# Minibinder design against an anti-sigma factor antagonist

The target is an anti-sigma factor antagonist from Thermoleophilia.

Target sequence: MALNVSSERRGDVLVLALTGELDIYTVPSFRETVDRLAKDEPGIMLDLEAVSLIDSSGLGALVSLANQVGERDGQLGLLCPQQSLRRVFEITGLRRAFTFGTTFDELTAAMDRTREGTSNPA

Starting binder sequence: SSARKKVQRALRLLRENGVDVSGFDEEKLVEKFEENADSGYKLLFEQIKKVMSYSEALKFIARFIQMPD

All structures and binding effects here are predicted by computation, not measured in the laboratory.

## 1. D38S

Following D38S, the target is predicted to be bound far worse than by the starting design. The binder's Asp38, on helix 3, forms a salt bridge with target Arg87. Serine is shorter and uncharged, so losing that pairing may explain why the variant cannot be placed reliably. The starting sequence remains the working design.

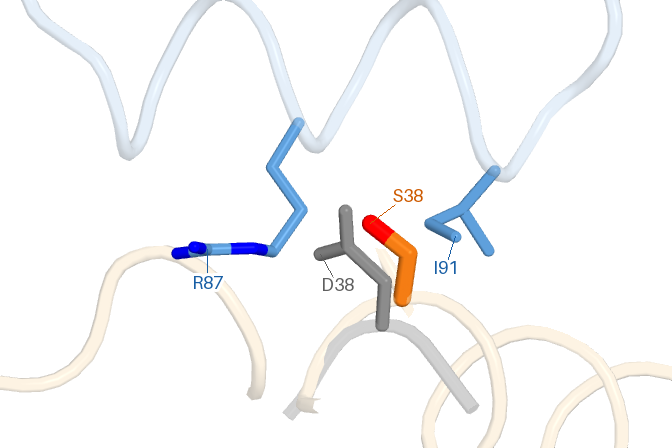
D38S near target Arg87 and Ile91, with the old side chain gray, the new one orange and target residues blue. These views use one predicted model apiece and draw its polar contacts as dashes; the discussion ignores those that don't recur across predictions.

## 2. D38W and Y41L

With D38W and Y41L under evaluation, the result is a much looser predicted binder than the working design. Tryptophan removes the charge that pairs with target Arg87, while leucine replaces the helix 3 ring resting against target Arg87 and Ile91. The binding geometry becomes uncertain, and either edit could be responsible.

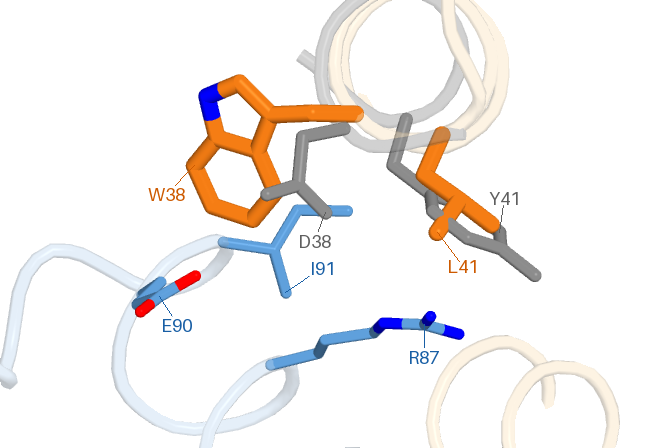
D38W and Y41L with target Arg87, Glu90 and Ile91.

## 3. Y41W and L58N

What Y41W and L58N produce is much weaker predicted binding. Tryptophan enlarges the ring lying against target Arg87 and Ile91. Asparagine puts a polar amide on helix 4, where the binder's Leu58 touches target Ser56 and Thr92. Crowding or lost hydrophobic contact could explain why no dependable arrangement emerges.

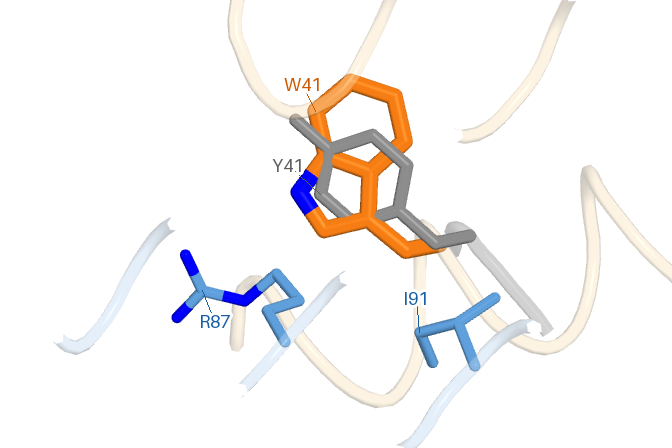
Y41W beside target Arg87 and Ile91.

## 4. I61Q

Checked in silico, I61Q looks like a major downgrade. The binder's Ile61, on helix 4, only grazes target Ile91 and Thr92, yet with glutamine the complex is poorly defined. The isoleucine may support the binder's own packing at the interface, a role that suits a polar side chain badly.

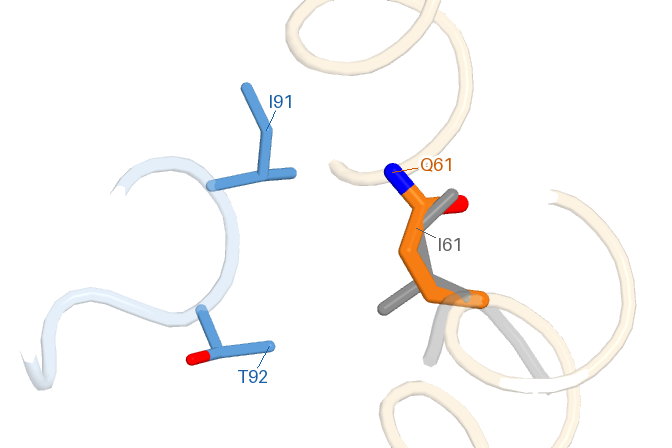
I61Q laid onto the earlier design's pose, with target Ile91 and Thr92.

## 5. F64I

The bottom line on F64I is improved predicted binding. Neither phenylalanine nor isoleucine at this helix 4 position keeps in touch with the target, so the contacts do not explain the gain. The smaller side chain may fit better within the binder. F64I joins the working design.

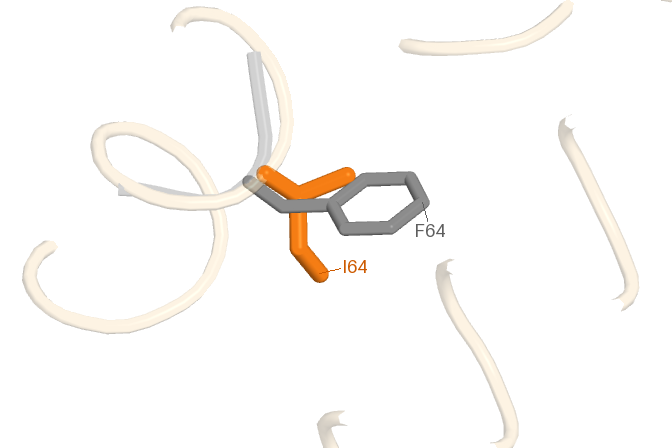
F64I, with no target residue close enough to draw.

## 6. I65M

Following I65M, the target is expected to be bound far worse than by the working design. The binder's Ile65, on helix 4, nestles against target Arg87, Val88 and Ile91. Methionine is also hydrophobic, but longer and unbranched, and it yields no trustworthy placement. Shape probably matters here as well as hydrophobicity.

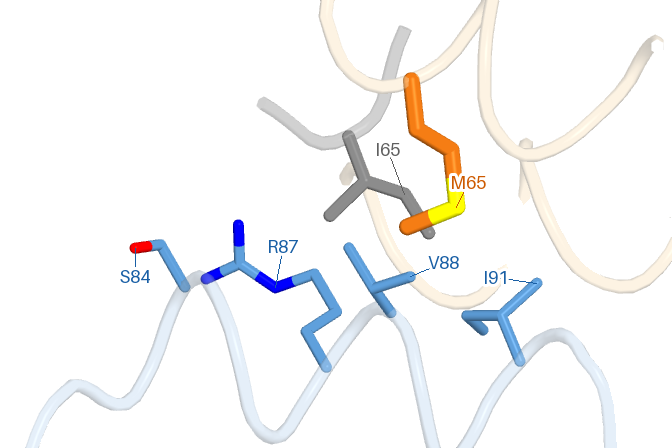
I65M among target Ser84, Arg87, Val88 and Ile91.

## 7. I61L and Q66M

Evaluated together, I61L and Q66M give a much looser predicted binder. The binder's Gln66, on helix 4, touches target Leu53 and Val88 and hydrogen-bonds to the backbone of target Ile54. Methionine lacks the amide for that bond, while leucine reshapes the side chain near target Ile91 and Thr92. The docking becomes unreliable, and the two effects cannot be separated.

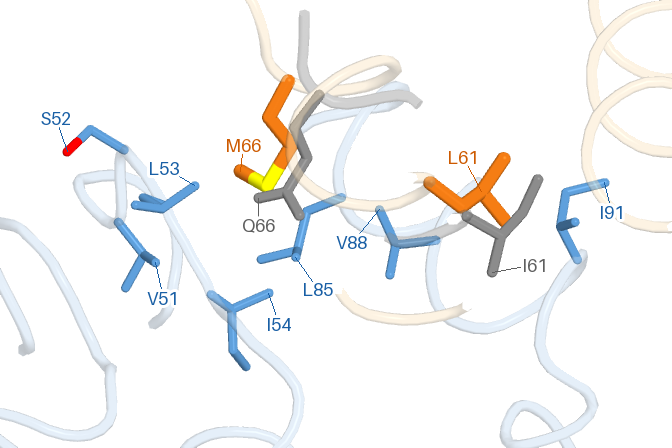
I61L and Q66M with target Val51, Ser52, Leu53, Ile54, Leu85, Val88 and Ile91.

## 8. A62V

A62V produces tighter binding in the prediction. The binder's Ala62, on helix 4, only brushes target Ile54 and Val88, whereas valine sits against target Asp55 and Val88. Its extra methyl groups plausibly fill spare room between the target's loop and helix. A62V is carried forward alongside F64I.

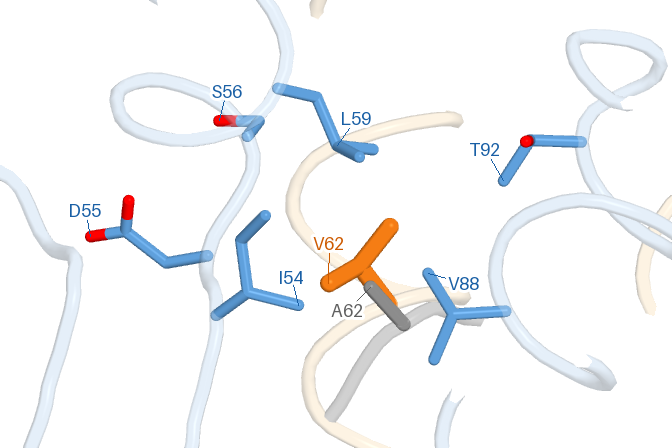
A62V with target Ile54, Asp55, Ser56, Leu59, Val88 and Thr92.

## 9. L58Y and Q66I

Checked in silico, L58Y with Q66I looks like a steep downgrade. Tyrosine brings a bulky ring to where the binder's Leu58 meets target Ser56 and Thr92. Isoleucine cannot reproduce the hydrogen bond from binder Gln66 to the backbone of target Ile54. Either change might account for the lack of a credible complex.

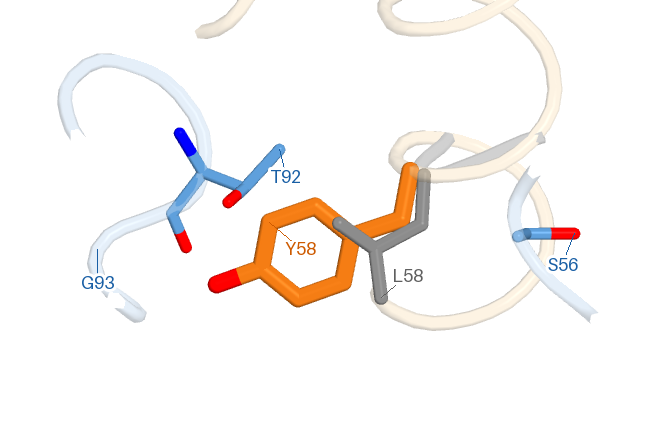
L58Y laid onto the earlier design's pose, with target Ser56, Thr92 and Gly93.

## 10. I65K

The bottom line on I65K is far poorer predicted binding, with no clear placement on the target. Lysine brings a positive charge to the site that binder Ile65 fills between target Arg87, Val88 and Ile91. Burying that charge beside an arginine is probably costly, and lysine, like methionine, lacks isoleucine's compact branching.

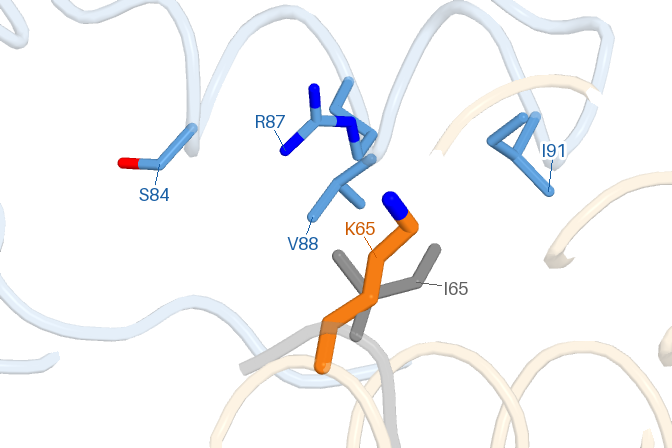
I65K laid onto the earlier design's pose, with target Ser84, Arg87, Val88 and Ile91.

## 11. K42R and L58M

Following K42R and L58M, the target is predicted to be bound better than by the working design. On binder helix 3, Arg42 keeps the lysine's contact with target Ile91 and adds a salt bridge to target Glu90, perhaps through its longer reach. Binder Met58 stays against target Thr92 but gives up leucine's contact with target Ser56. The salt bridge is a plausible source of the gain, though neither edit is tested alone. Both enter the working design.

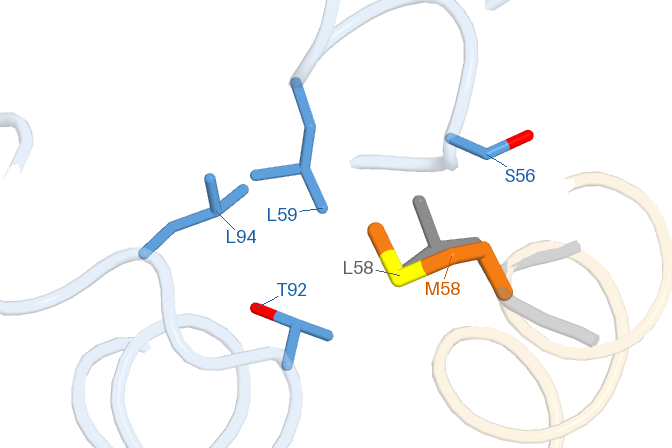
L58M with target Ser56, Leu59, Thr92 and Leu94.

## 12. R42Y and I65Q

The variant carrying R42Y and I65Q is a far looser binder in the model, and its position on the target is unresolved. Tyrosine cannot keep the salt bridge to target Glu90, and glutamine sets a polar group against target Val88 and Ile91. The result fits the earlier losses at binder position 65, but both edits may contribute.

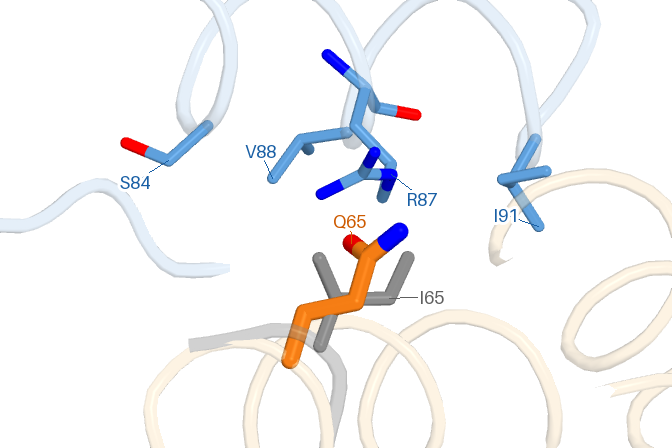
I65Q laid onto the earlier design's pose, with target Ser84, Arg87, Val88 and Ile91.

## 13. D38Y

What D38Y produces is weaker predicted binding. In the working design, binder Asp38 pairs with target Arg87 and also touches target Ile91. Tyrosine keeps the Ile91 contact and leans on target Glu90, but the salt bridge is gone. The added packing apparently cannot replace the charge, which agrees with D38S. Aspartate stays.

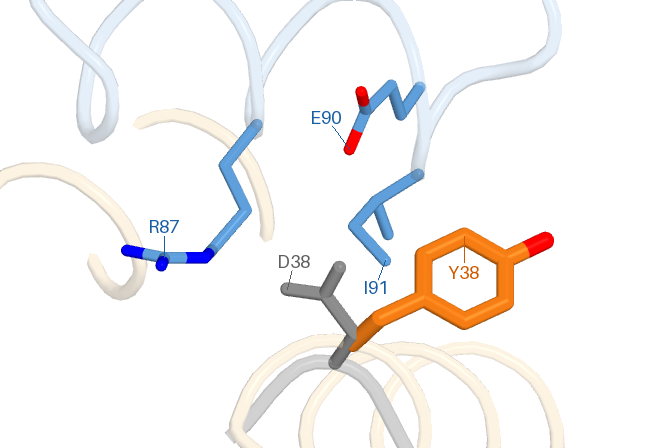
D38Y with target Arg87, Glu90 and Ile91.

## 14. Q47M and S55A

Checked in silico, Q47M with S55A looks like a wash. Binder positions 47, on helix 3, and 55, on helix 4, have no lasting contact with the target before or after. That may be why making both less polar matters so little. Neither edit is kept.

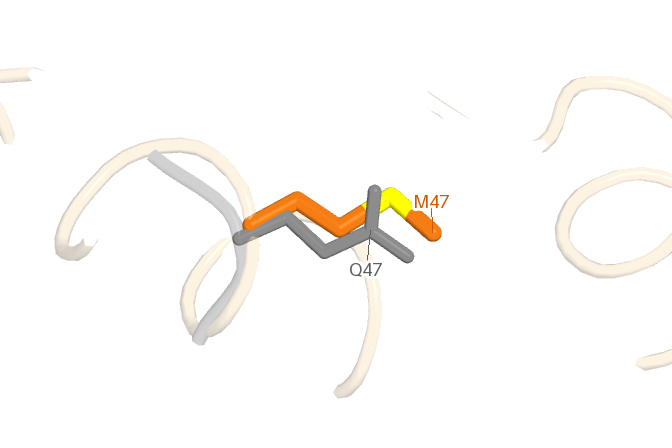
Q47M, with no target residue near enough to show.

## 15. A3P

The bottom line on A3P is essentially unaffected predicted binding. The position lies early in binder helix 1, without persistent target contact as either alanine or proline. Elsewhere, the hydrogen bond from binder Tyr54 to the backbone of target Thr92 disappears, suggesting that this bond is not essential. The working design keeps alanine.

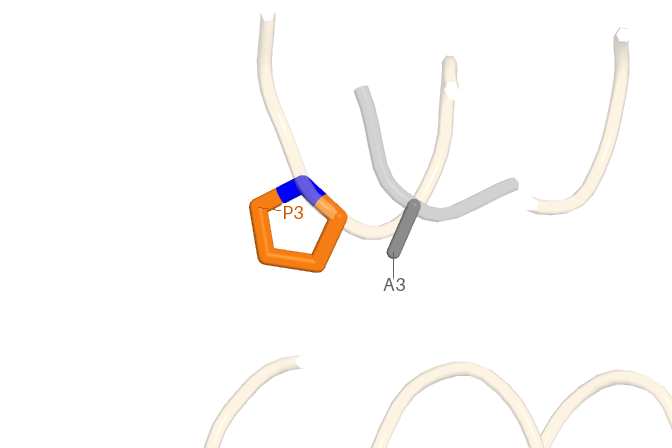
A3P, with no target residue within drawing range.

## 16. Y41A and F45L

Following Y41A and F45L, the target is expected to be bound far worse. On binder helix 3, Tyr41 covers target Arg87 and Ile91, while Phe45 lies against target Ile91 and Thr92. Shrinking both rings probably strips much of the hydrophobic cover from Ile91, and the variant finds no convincing fit. Each edit's share is unknown.

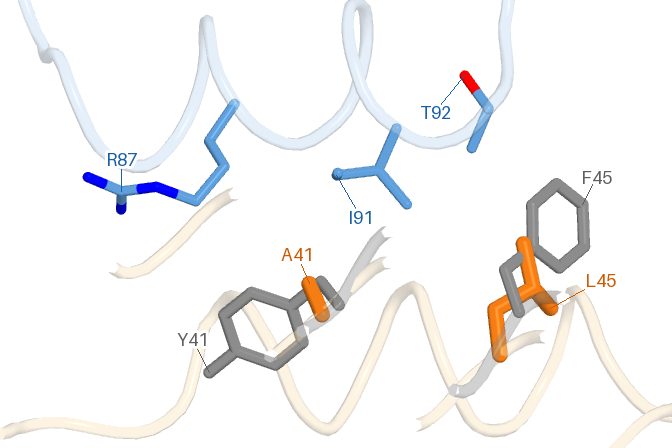
Y41A and F45L with target Arg87, Ile91 and Thr92.

## 17. Q66L

Evaluated alone, Q66L gives a much looser predicted binder. Leucine touches target Ser84 and Val88, but loses glutamine's contact with target Leu53 and its hydrogen bond to the backbone of target Ile54. Binder Val62 also loses touch with target Asp55. This suggests that the glutamine holds helix 4 against the target's loop in a way hydrophobic contact cannot.

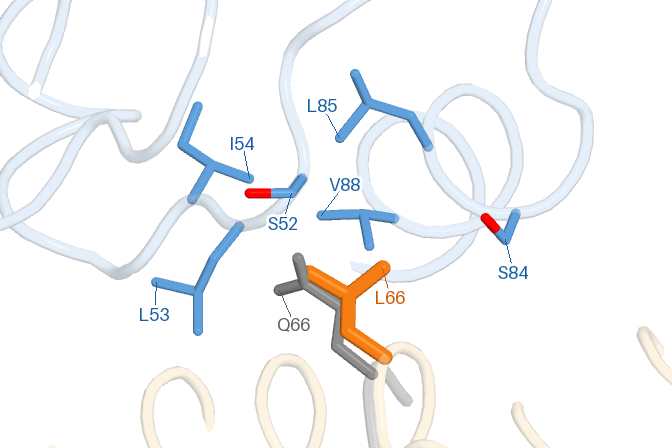
Q66L with target Ser52, Leu53, Ile54, Ser84, Leu85 and Val88.

## 18. K59Y and Q66T

K59Y and Q66T produce far weaker modelled binding and leave the binder's orientation in doubt. Tyrosine replaces a helix 4 lysine that only skims target Ser56. Threonine can hydrogen-bond, but is probably too short to reach the backbone of target Ile54 as glutamine does. That would fit Q66L, although the tyrosine may also matter.

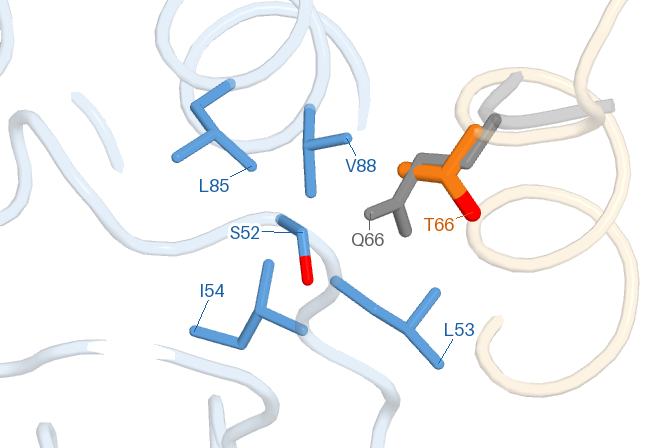
Q66T with target Ser52, Leu53, Ile54, Leu85 and Val88.

## 19. I61T and Q66F

Checked in silico, I61T with Q66F looks like a severe downgrade, with no well-defined complex. Threonine makes binder position 61 smaller and more polar beside target Ile91 and Thr92. Phenylalanine adds bulk and removes the amide that bonds to the backbone of target Ile54. Both positions have proved sensitive alone, so either could be the cause.

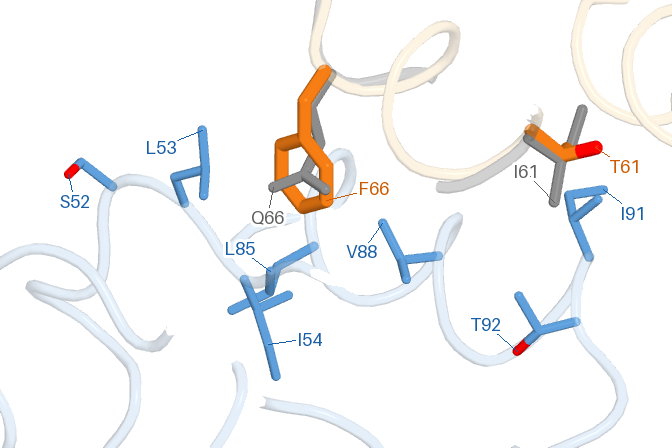
I61T and Q66F laid onto the earlier design's pose, with target Ser52, Leu53, Ile54, Leu85, Val88, Ile91 and Thr92.

## The final design

The best design comes from variant 11 and carries K42R, L58M, A62V and F64I. It has a confidently modelled interface and is predicted to bind far better than the starting design.

Final binder sequence: SSARKKVQRALRLLRENGVDVSGFDEEKLVEKFEENADSGYRLLFEQIKKVMSYSEAMKFIVRIIQMPD

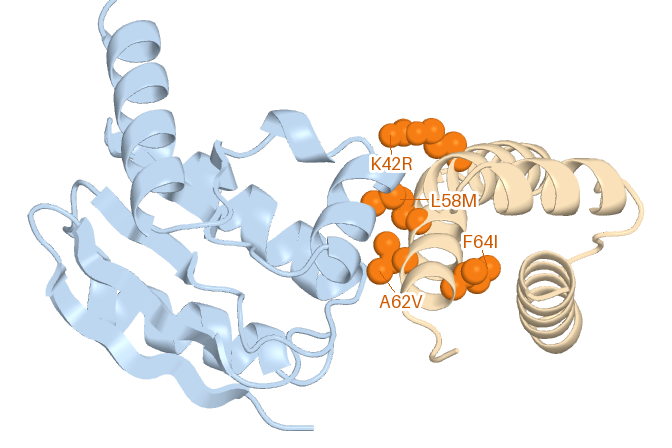
The final complex, with the target pale blue, the binder pale orange and side chains that differ from the start as orange spheres.

## What this target wants from a binder

The predictions favor close hydrophobic packing from binder helices 3 and 4 around target Val88, Ile91 and Thr92. In the binder, that means branched Ile65, Val62 in place of alanine, and the rings of Tyr41 and Phase-matched neighbor Phe45, although those rings are only tested in paired edits. Isoleucine is also preferred at binder positions 61 and 64, despite little or no direct contact.

Around this patch, the predictions favor specific polar partners. Binder Asp38 supplies a negative charge for target Arg87, and binder Gln66 a long amide side chain for the backbone of target Ile54. Binder Arg42, paired with target Glu90, and binder Met58, against target Thr92, are favored as a combination.

The changes to avoid, by these predictions, are removing the charge at binder position 38, replacing the amide at 66, putting a long unbranched side chain at 65 or a polar one at 61, and shrinking both rings at 41 and 45.